# Reading a minibinder interface on aminoacyl-tRNA hydrolase

The surface this binder covers on Menderavirus aminoacyl-tRNA hydrolase is built from two helices, with loops and strand side chains at their edges. The binder, a 75-residue miniprotein, lays three helices of its own against it.

Target sequence: MKLYTIINSRQPGMLGGVQAGHAIAEMTFHYAQNDWVKDFFMFGQGPFVFLKGPNTHEKMQELFLQIADLIEPLEIPIHGFFEPDLNNTMTAISFIVPTPQELDVKPIHDLFAILDTFHTAR

Starting binder sequence: SRLERLAEELAQKLADGFQETLDGSATAEEVSERLLGVIDEYARRAAFKSDDEAEEFLYEVVERVAAKIEERGRQ

Folding the sequences together gives this model.
């Protein structure tokens, strides 16, 4: 399983790592009872991946919905952080997912095709 | 190191918050509101010099949280 965070690439006055931290924390608190979230933290954490996402609130929301359509039917939660200091701009998206090798289904393959289009934050 | 100490302190607070939501002793909203300011406070104290430093710190925090939650679940 991998922990993904997609960071809005325009964050004036804020570091992407801090926004990612907020998104991960809220995702884990809101979905603490979810089996994927529990499995990631309790039985063996996988890789942690930062990606540079789009640079607008609207494109971040579109990406959120695109990913949500793929993974929510599999009962995999997704969370977006809205930064109050940036007029509630979506600054980060976080989710925990199995890899295509761990769960060989079309929605997971389609998800990873999308994720491969983004650059790592490093 | 200073950043390792800060990561350990933050990880402990986040692990406690996760446990509270897991146990039902607090709502996710209560924990999120309380810890929003805590995350910002630790980011301010860390005074990161770059995105790379902030990302490494976050990685360290997540690893420590996972270790703490795993340890608690094994009791």
């Amino acid at each position: 399983m991998k922990l993904y965070t997609i960071i809005n690439s325009r964050q004036p006055g804020m570091l992407g790592g801090v926004q990612a931290g907020h998104a991960i924390a809220e995702m884990t608190f809101h979905y603490a009872q979810n089996d994927w979230v529990k499995d990631f933290f309790m039985f063996g954490q996988g890789p942690f991946v930062f990606l540079k996402g789009p640079n607008t609130h609207e494109k971040m929301q579109e990406l959120f919905l695109q990913i949500a359509d793929l993974i929510e039917p599999l009962e995999i939660p997704i969370h977006g952080f809205f930064e109050p200091d940036l007029n509630n701009t979506m600054t980060a998206i976080s989710f925990i997912v199995p890899t295509p090798q761990e769960l060989d289904v079309k929605p997971i393959h389609d998800l990873f095709a999308i994720l491969d289009t983004f650059h790592t934050a490093r | 190191s200073r950043l390792e100490r800060l990561a350990e302190e933050l990880a402990q607070k986040l692990a406690d918050g996760f446990q509270e939501t897991l146990d039902g002793s607090a709502t996710a909203e209560e924990v999120s509101e309380r810890l929003l300011g805590v995350i910002d406070e630790y980011a301010r104290r860390a005074a990161f010099k770059s995105d790379d430093e902030a990302e490494e710190f976050l990685y360290e925090v997540v690893e420590r949280v996972a270790a703490k939650i795993e340890e608690r679940g094994r009791q």

All structures and binding effects described here are computed predictions, not measurements. Each design is made from, and compared with, the best sequence so far, called the template.

## Binder helix 3 and its neighbors

The first design combines G17A, S32A and E55D, and is computed to be strongly unfavorable. In the template, binder Gly17 and Ser32 only graze the target around Phe29, while binder Glu55 rests against target Phe50. The variant cannot be placed on the target reliably, so its contacts are unknown, and the blame cannot be assigned to any one mutation.

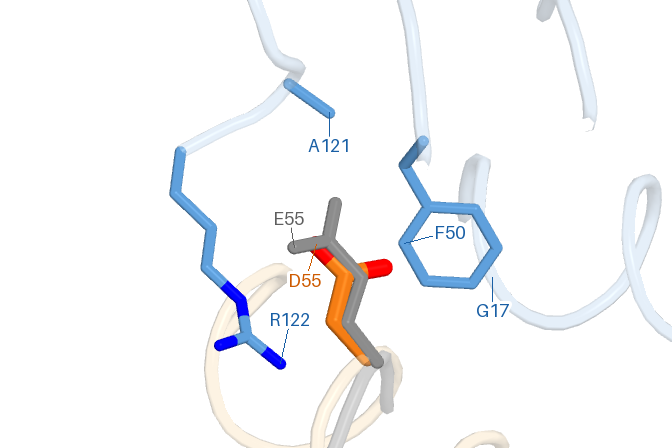
E55D, overlaid on the template's pose, near target Gly17, Phe50, Ala121 and Arg122, with the old side chain gray, the new one orange and target residues blue. Dashes in these pictures mark polar contacts in a single prediction; the text follows the consensus of the predictions, so the two can differ.

E55I on its own brings a large predicted gain. The isoleucine keeps the contact with target Phe50 and also reaches target Arg122, while nearby binder Asp51 adds a hydrogen bond to the backbone of target Gly17. A branched hydrocarbon probably suits the aromatic ring better than a carboxylate, which is costly to take out of water. This design becomes the template.

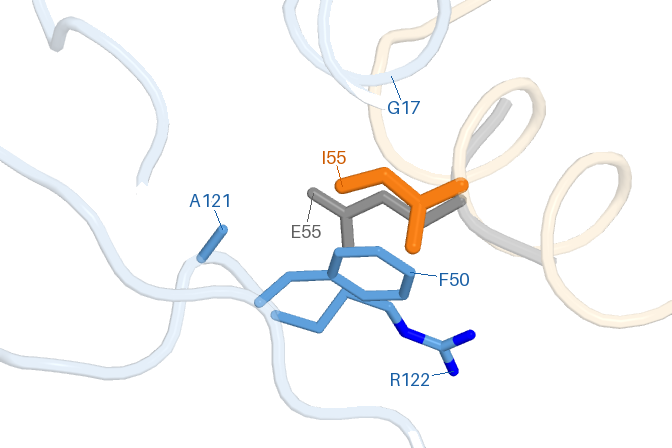
E55I beside target Gly17, Phe50, Ala121 and Arg122.

With E70R, predicted affinity is essentially unchanged. Binder Glu70 lies against target Met42, and arginine keeps that contact while extending to target Gln45. Indifference to a charge reversal suggests that this end of helix 3 stays largely in solvent. The template keeps Glu70.

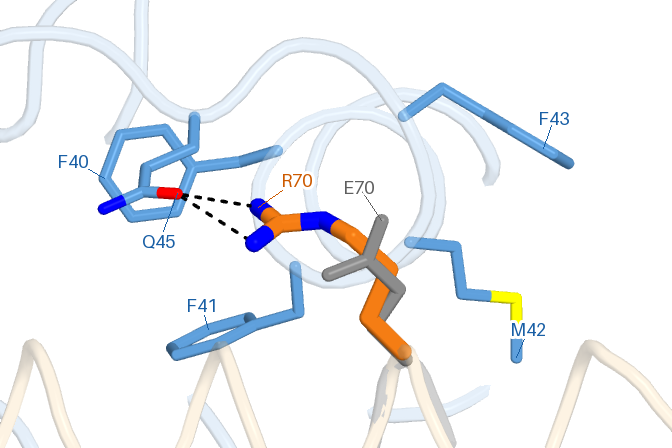
E70R with target Phe41, Met42 and Gln45.

## Along the target helix bearing His22 and Phe29

F18P is expected to hurt badly. Binder Phe18, in helix 1, sits against target Thr28, Phe29 and Ala32; with proline there, no dependable bound arrangement emerges. Proline lacks the backbone hydrogen that a helix needs for hydrogen bonding, so a distorted helix may matter more than the missing ring. The mutation is dropped.

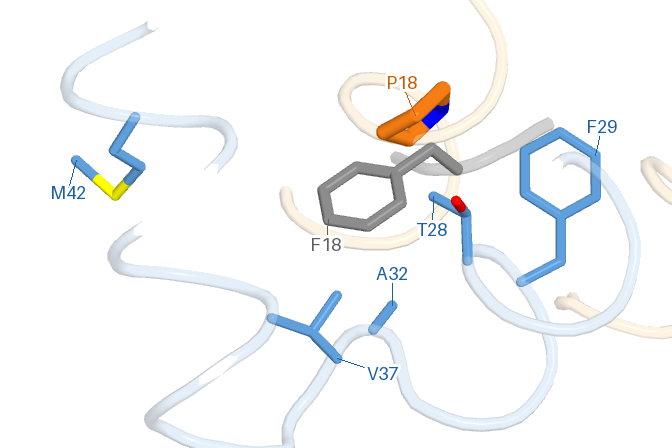
F18P near target Thr28, Phe29, Ala32 and Val37.

D40K produces a large predicted loss and is also left behind. Binder Asp40 hydrogen-bonds to target His22. Lysine merely leans on that ring, although it forms salt bridges with target Glu83 and Asp85. Elsewhere, binder Thr21 and Asp51 each lose a hydrogen bond to the target backbone. The long, positive side chain may shift how the binder sits, at a cost that new salt bridges do not repay.

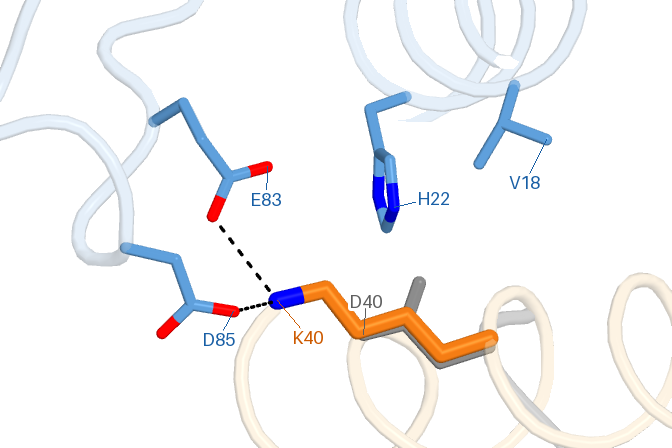
D40K among target Val18, His22, Glu83 and Asp85.

With L58M, predicted affinity increases sharply. Binder Leu58 touches target Ala20, Gly21, Ile24 and Phe50, whereas methionine lies along target Gly17, Val18 and Gly21. Glycines leave a shallow patch on a helix, and a flexible, unbranched side chain plausibly follows it better than a forked one. Binder Ile55 also comes into contact with target Gly17. Met58 joins Ile55 in the template.

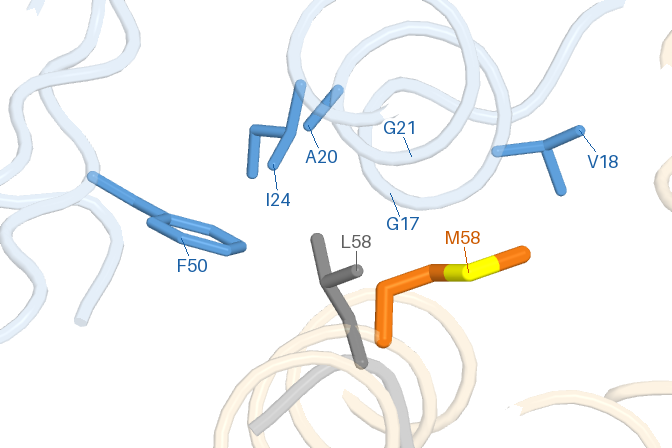
L58M against target Gly17, Val18, Ala20, Gly21, Ile24 and Phe50.

## The rim and the middle of the interface

Together, L36H, I69W and E70L are computed to be neutral. Binder His36 meets target His22 and Phe81 just as leucine does. Tryptophan at binder position 69 keeps target Phe41 and adds Met42, while leucine at 70 gives up the template's hydrogen bond to target Gln45 and makes only glancing contact. The effects may be small or may cancel, and none of these mutations is kept.

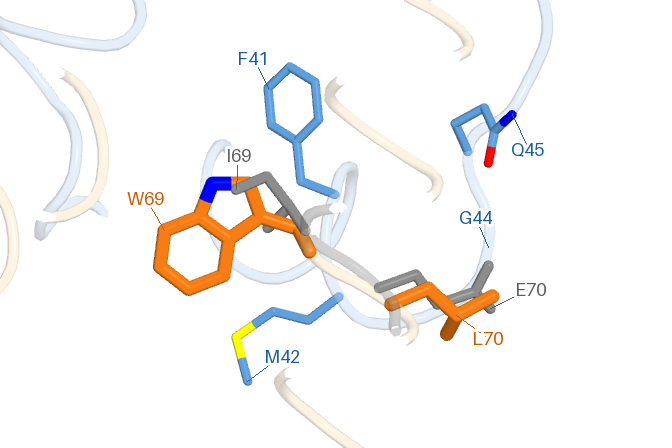
E70L and I69W near target Phe41, Met42, Gly44 and Gln45.

F18Q, S32T and I55Q leave predicted affinity about level, and the template stands. Of the broad patch under binder Phe18, glutamine retains only target Thr28. Binder Thr32 settles against target Glu26, and binder Gln55 keeps target Gly17 and Phe50 while trading Arg122 for Ala121. Compensation is possible, but neither the ring at 18 nor a purely nonpolar residue at 55 looks indispensable.

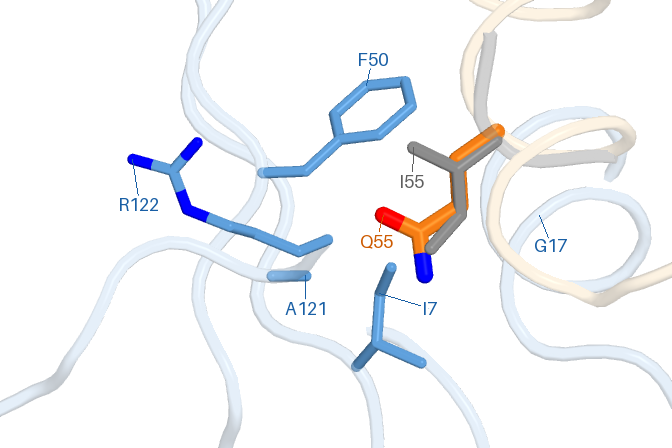
I55Q with target Ile7, Gly17, Phe50, Ala121 and Arg122.

The combination of I39Y, D51I and M58T is computed to be unfavorable and is set aside. Tyrosine extends binder position 39 from target His22 to Val18 and Gly21. Isoleucine at 51 cannot replace the aspartate's hydrogen bonds to the backbone of target Gly16 and Gly17. The short binder Thr58 hydrogen-bonds to target Gly17 but leaves Val18 and Gly21 for Ala20 and Phe50. Any of the three could contribute to the loss.

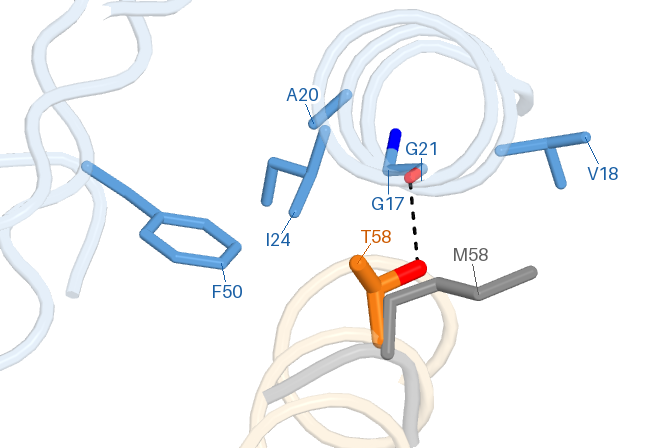
M58T beside target Gly17, Val18, Ala20, Gly21 and Phe50.

## The two ends of binder helix 3

I55E restores the starting residue, and predicted affinity decreases. Glutamate still touches target Gly17 and Phe50 but loses Arg122, despite their opposite charges. Binder Asp51 also loses its hydrogen bonds to the target backbone. This agrees with the earlier swap in the other direction and suggests that an acid fits poorly here. Ile55 stays.

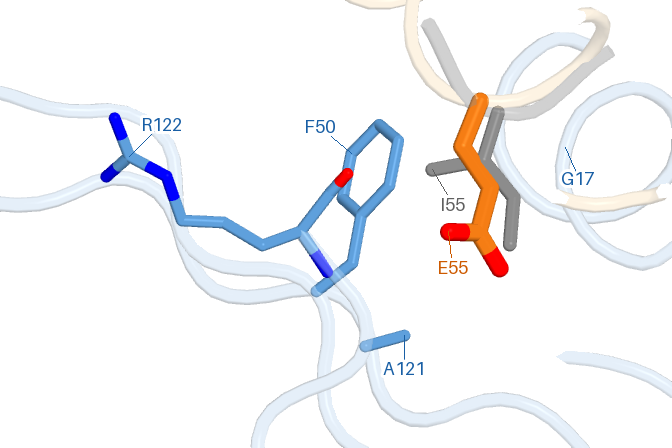
I55E near target Gly17, Phe50, Ala121 and Arg122.

E70N makes no appreciable predicted difference. The binder residue exchanges a hydrogen bond with target Gln45 for bonds to the backbone of target Phe41 and Met42. At an exposed edge, such bonds probably just replace ones made with water. The template is unchanged.

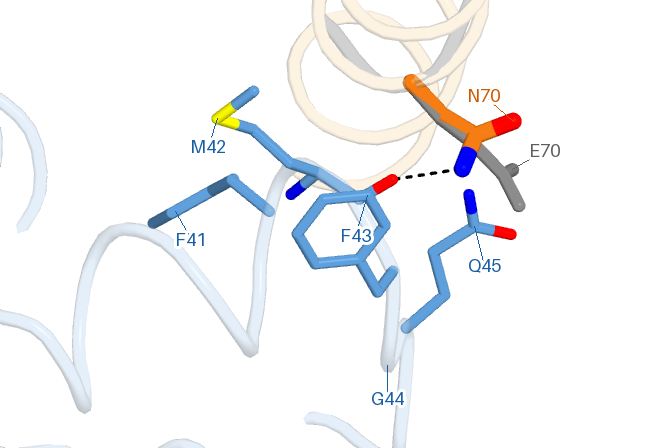
E70N alongside target Phe41, Met42, Gly44 and Gln45.

## Around target Ile24 and the flanking residues

A design carrying L36R, E56D and V62F yields a predicted gain. Binder Arg36 preserves the contacts with target His22 and Phe81 and adds a salt bridge to Glu26. Binder Asp56 keeps the glutamate's salt bridge to target Arg122. At position 62, valine reaches target Ile24 and Phe48, and the larger phenylalanine also covers Gly21 and Ala25.

Charge pairing and fuller packing are both plausible causes, though neither is isolated. The gain comes even as binder Met58 loses touch with target Gly17 and Val18. All three mutations enter the template.

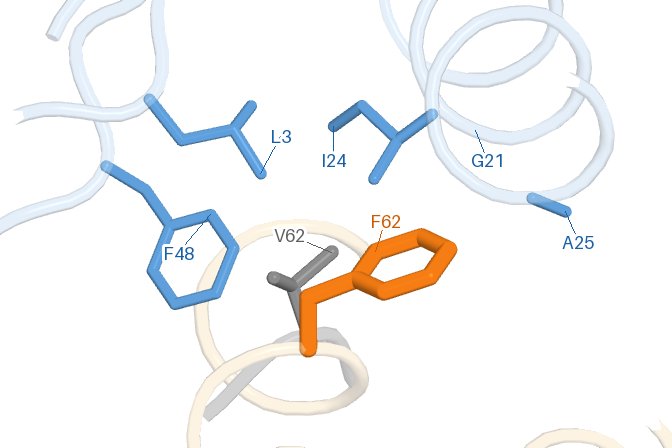
V62F among target Leu3, Gly21, Ile24, Ala25 and Phe48.

T21W, F62M and A66E are expected to hurt as a group and are not adopted. Binder Trp21 spreads from target Phe29 onto Thr28 and Ala32, while binder Phe18 and Leu22 both lose that alanine, which hints at crowding. Binder Met62 no longer reaches target Ala25. Binder Glu66 gains a hydrogen bond to the backbone of target Gly44, but brings a charge beside target Phe41 and Phe48.

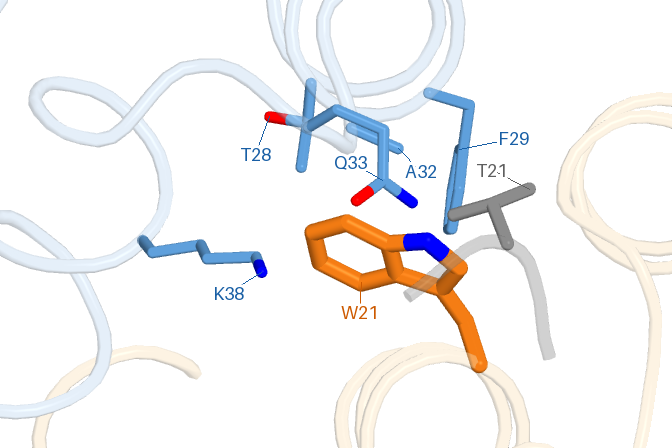
T21W with target Thr28, Phe29, Ala32, Gln33 and Lys38.

When F62M comes with L22A and D51S instead, predicted affinity holds steady. Binder Met62 keeps only target Ile24 and Phe48. Binder Ala22 loses target Ala32 and Lys38 but retains its backbone hydrogen bond to Gln33. Binder Ser51 touches target Met14 and gives up the bonds to Gly16 and Gly17. The contacts do not readily explain why these losses cost so little. The template remains as it is.

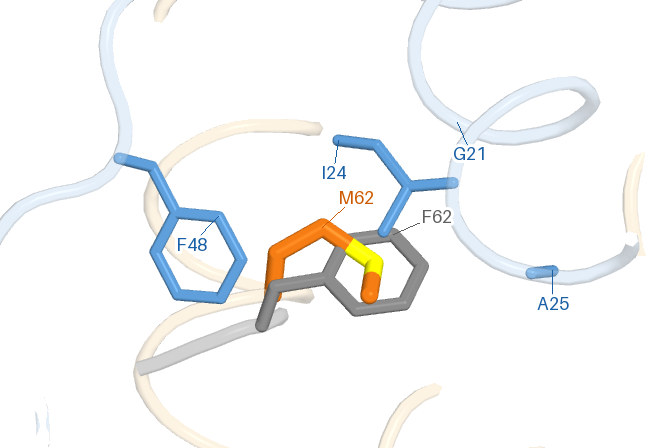
F62M facing target Gly21, Ile24, Ala25 and Phe48.

## Binder helix 2 and target His22

D40H is computed to be roughly neutral, so Asp40 is retained. The histidine loses the hydrogen bond to target His22 and hardly brushes it. That bond therefore seems dispensable, and the predicted penalty for D40K more likely reflects lysine's charge or reach.

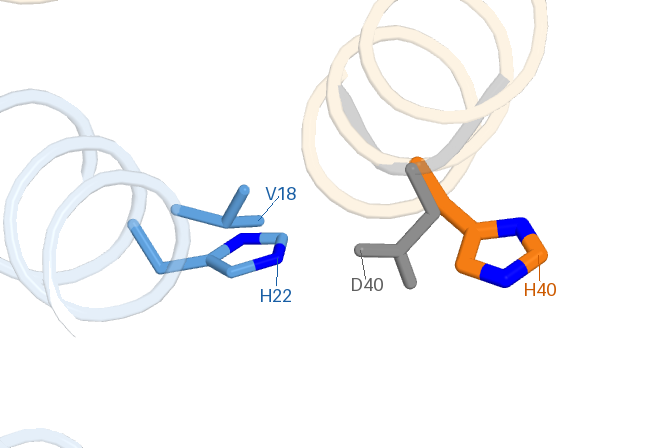
D40H next to target Val18 and His22.

G17I, I39Q and A66S give a large predicted loss and are rejected. Binder Ile17 finds no lasting partner on the target. Binder Gln39 stays on target His22, hydrogen-bonds to its backbone and adds Gly21, while binder Ser66 keeps the alanine's contacts with target Phe41 and Phe48. Burying polar groups may be costly, or the bulk at 17 may disturb the binder's fold; the contacts do not settle it.

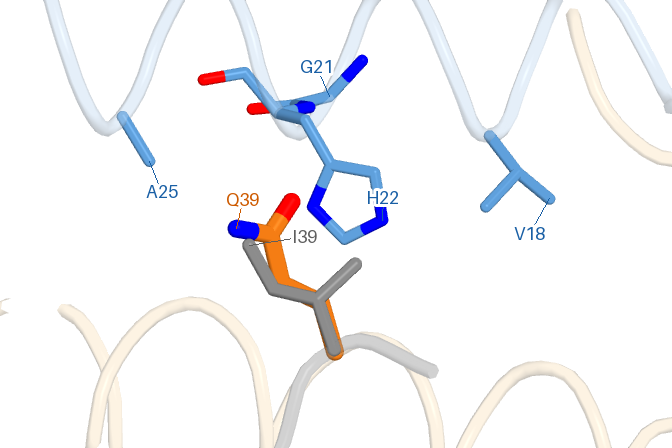
I39Q near target Val18, Gly21, His22 and Ala25.

## What this target wants from a binder

The best design overall carries L36R, E55I, E56D, L58M and V62F, and shows a large predicted gain over the start, with a confidently modelled interface.

Final binder sequence: SRLERLAEELAQKLADGFQETLDGSATAEEVSERLRGVIDEYARRAAFKSDDEAIDFMYEVFERVAAKIEERGRQ

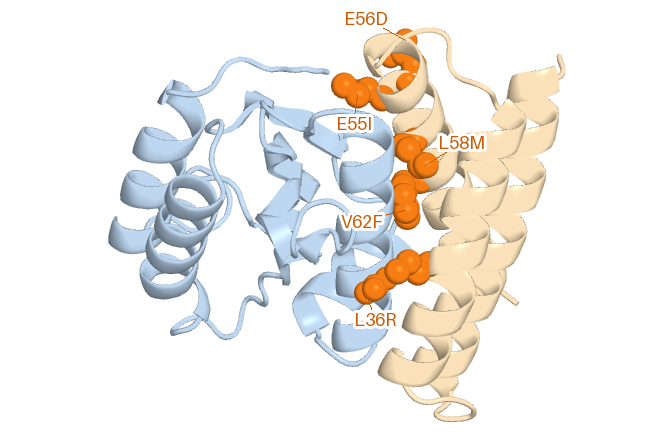
The whole final complex, with the target pale blue, the binder pale orange and side chains that differ from the start as orange spheres.

The predictions most clearly favor nonpolar packing from binder helix 3: isoleucine at 55 against target Phe50, and a flexible methionine at 58 over target Gly21. Each is supported by a single-mutation comparison. Phenylalanine at 62 near target Ile24, arginine at 36 paired with target Glu26, and aspartate at 56 paired with target Arg122 are favored as a set.

Around this core, the best design keeps hydrophobic residues at binder positions 18, 39 and 66, facing target Phe29, His22 and Phe41 respectively. Binder position 70 accepts varied side chains, while positions 18, 22, 51 and 62 tolerate some changes in combination.

The predictions argue against an acid at binder position 55, lysine at 40 and proline at 18. Replacing binder Ile39 or Ala66 with something more polar also calls for caution, although those predicted losses come only from designs with several mutations. On this surface, shape fit appears to be a better guide than extra hydrogen bonds or salt bridges.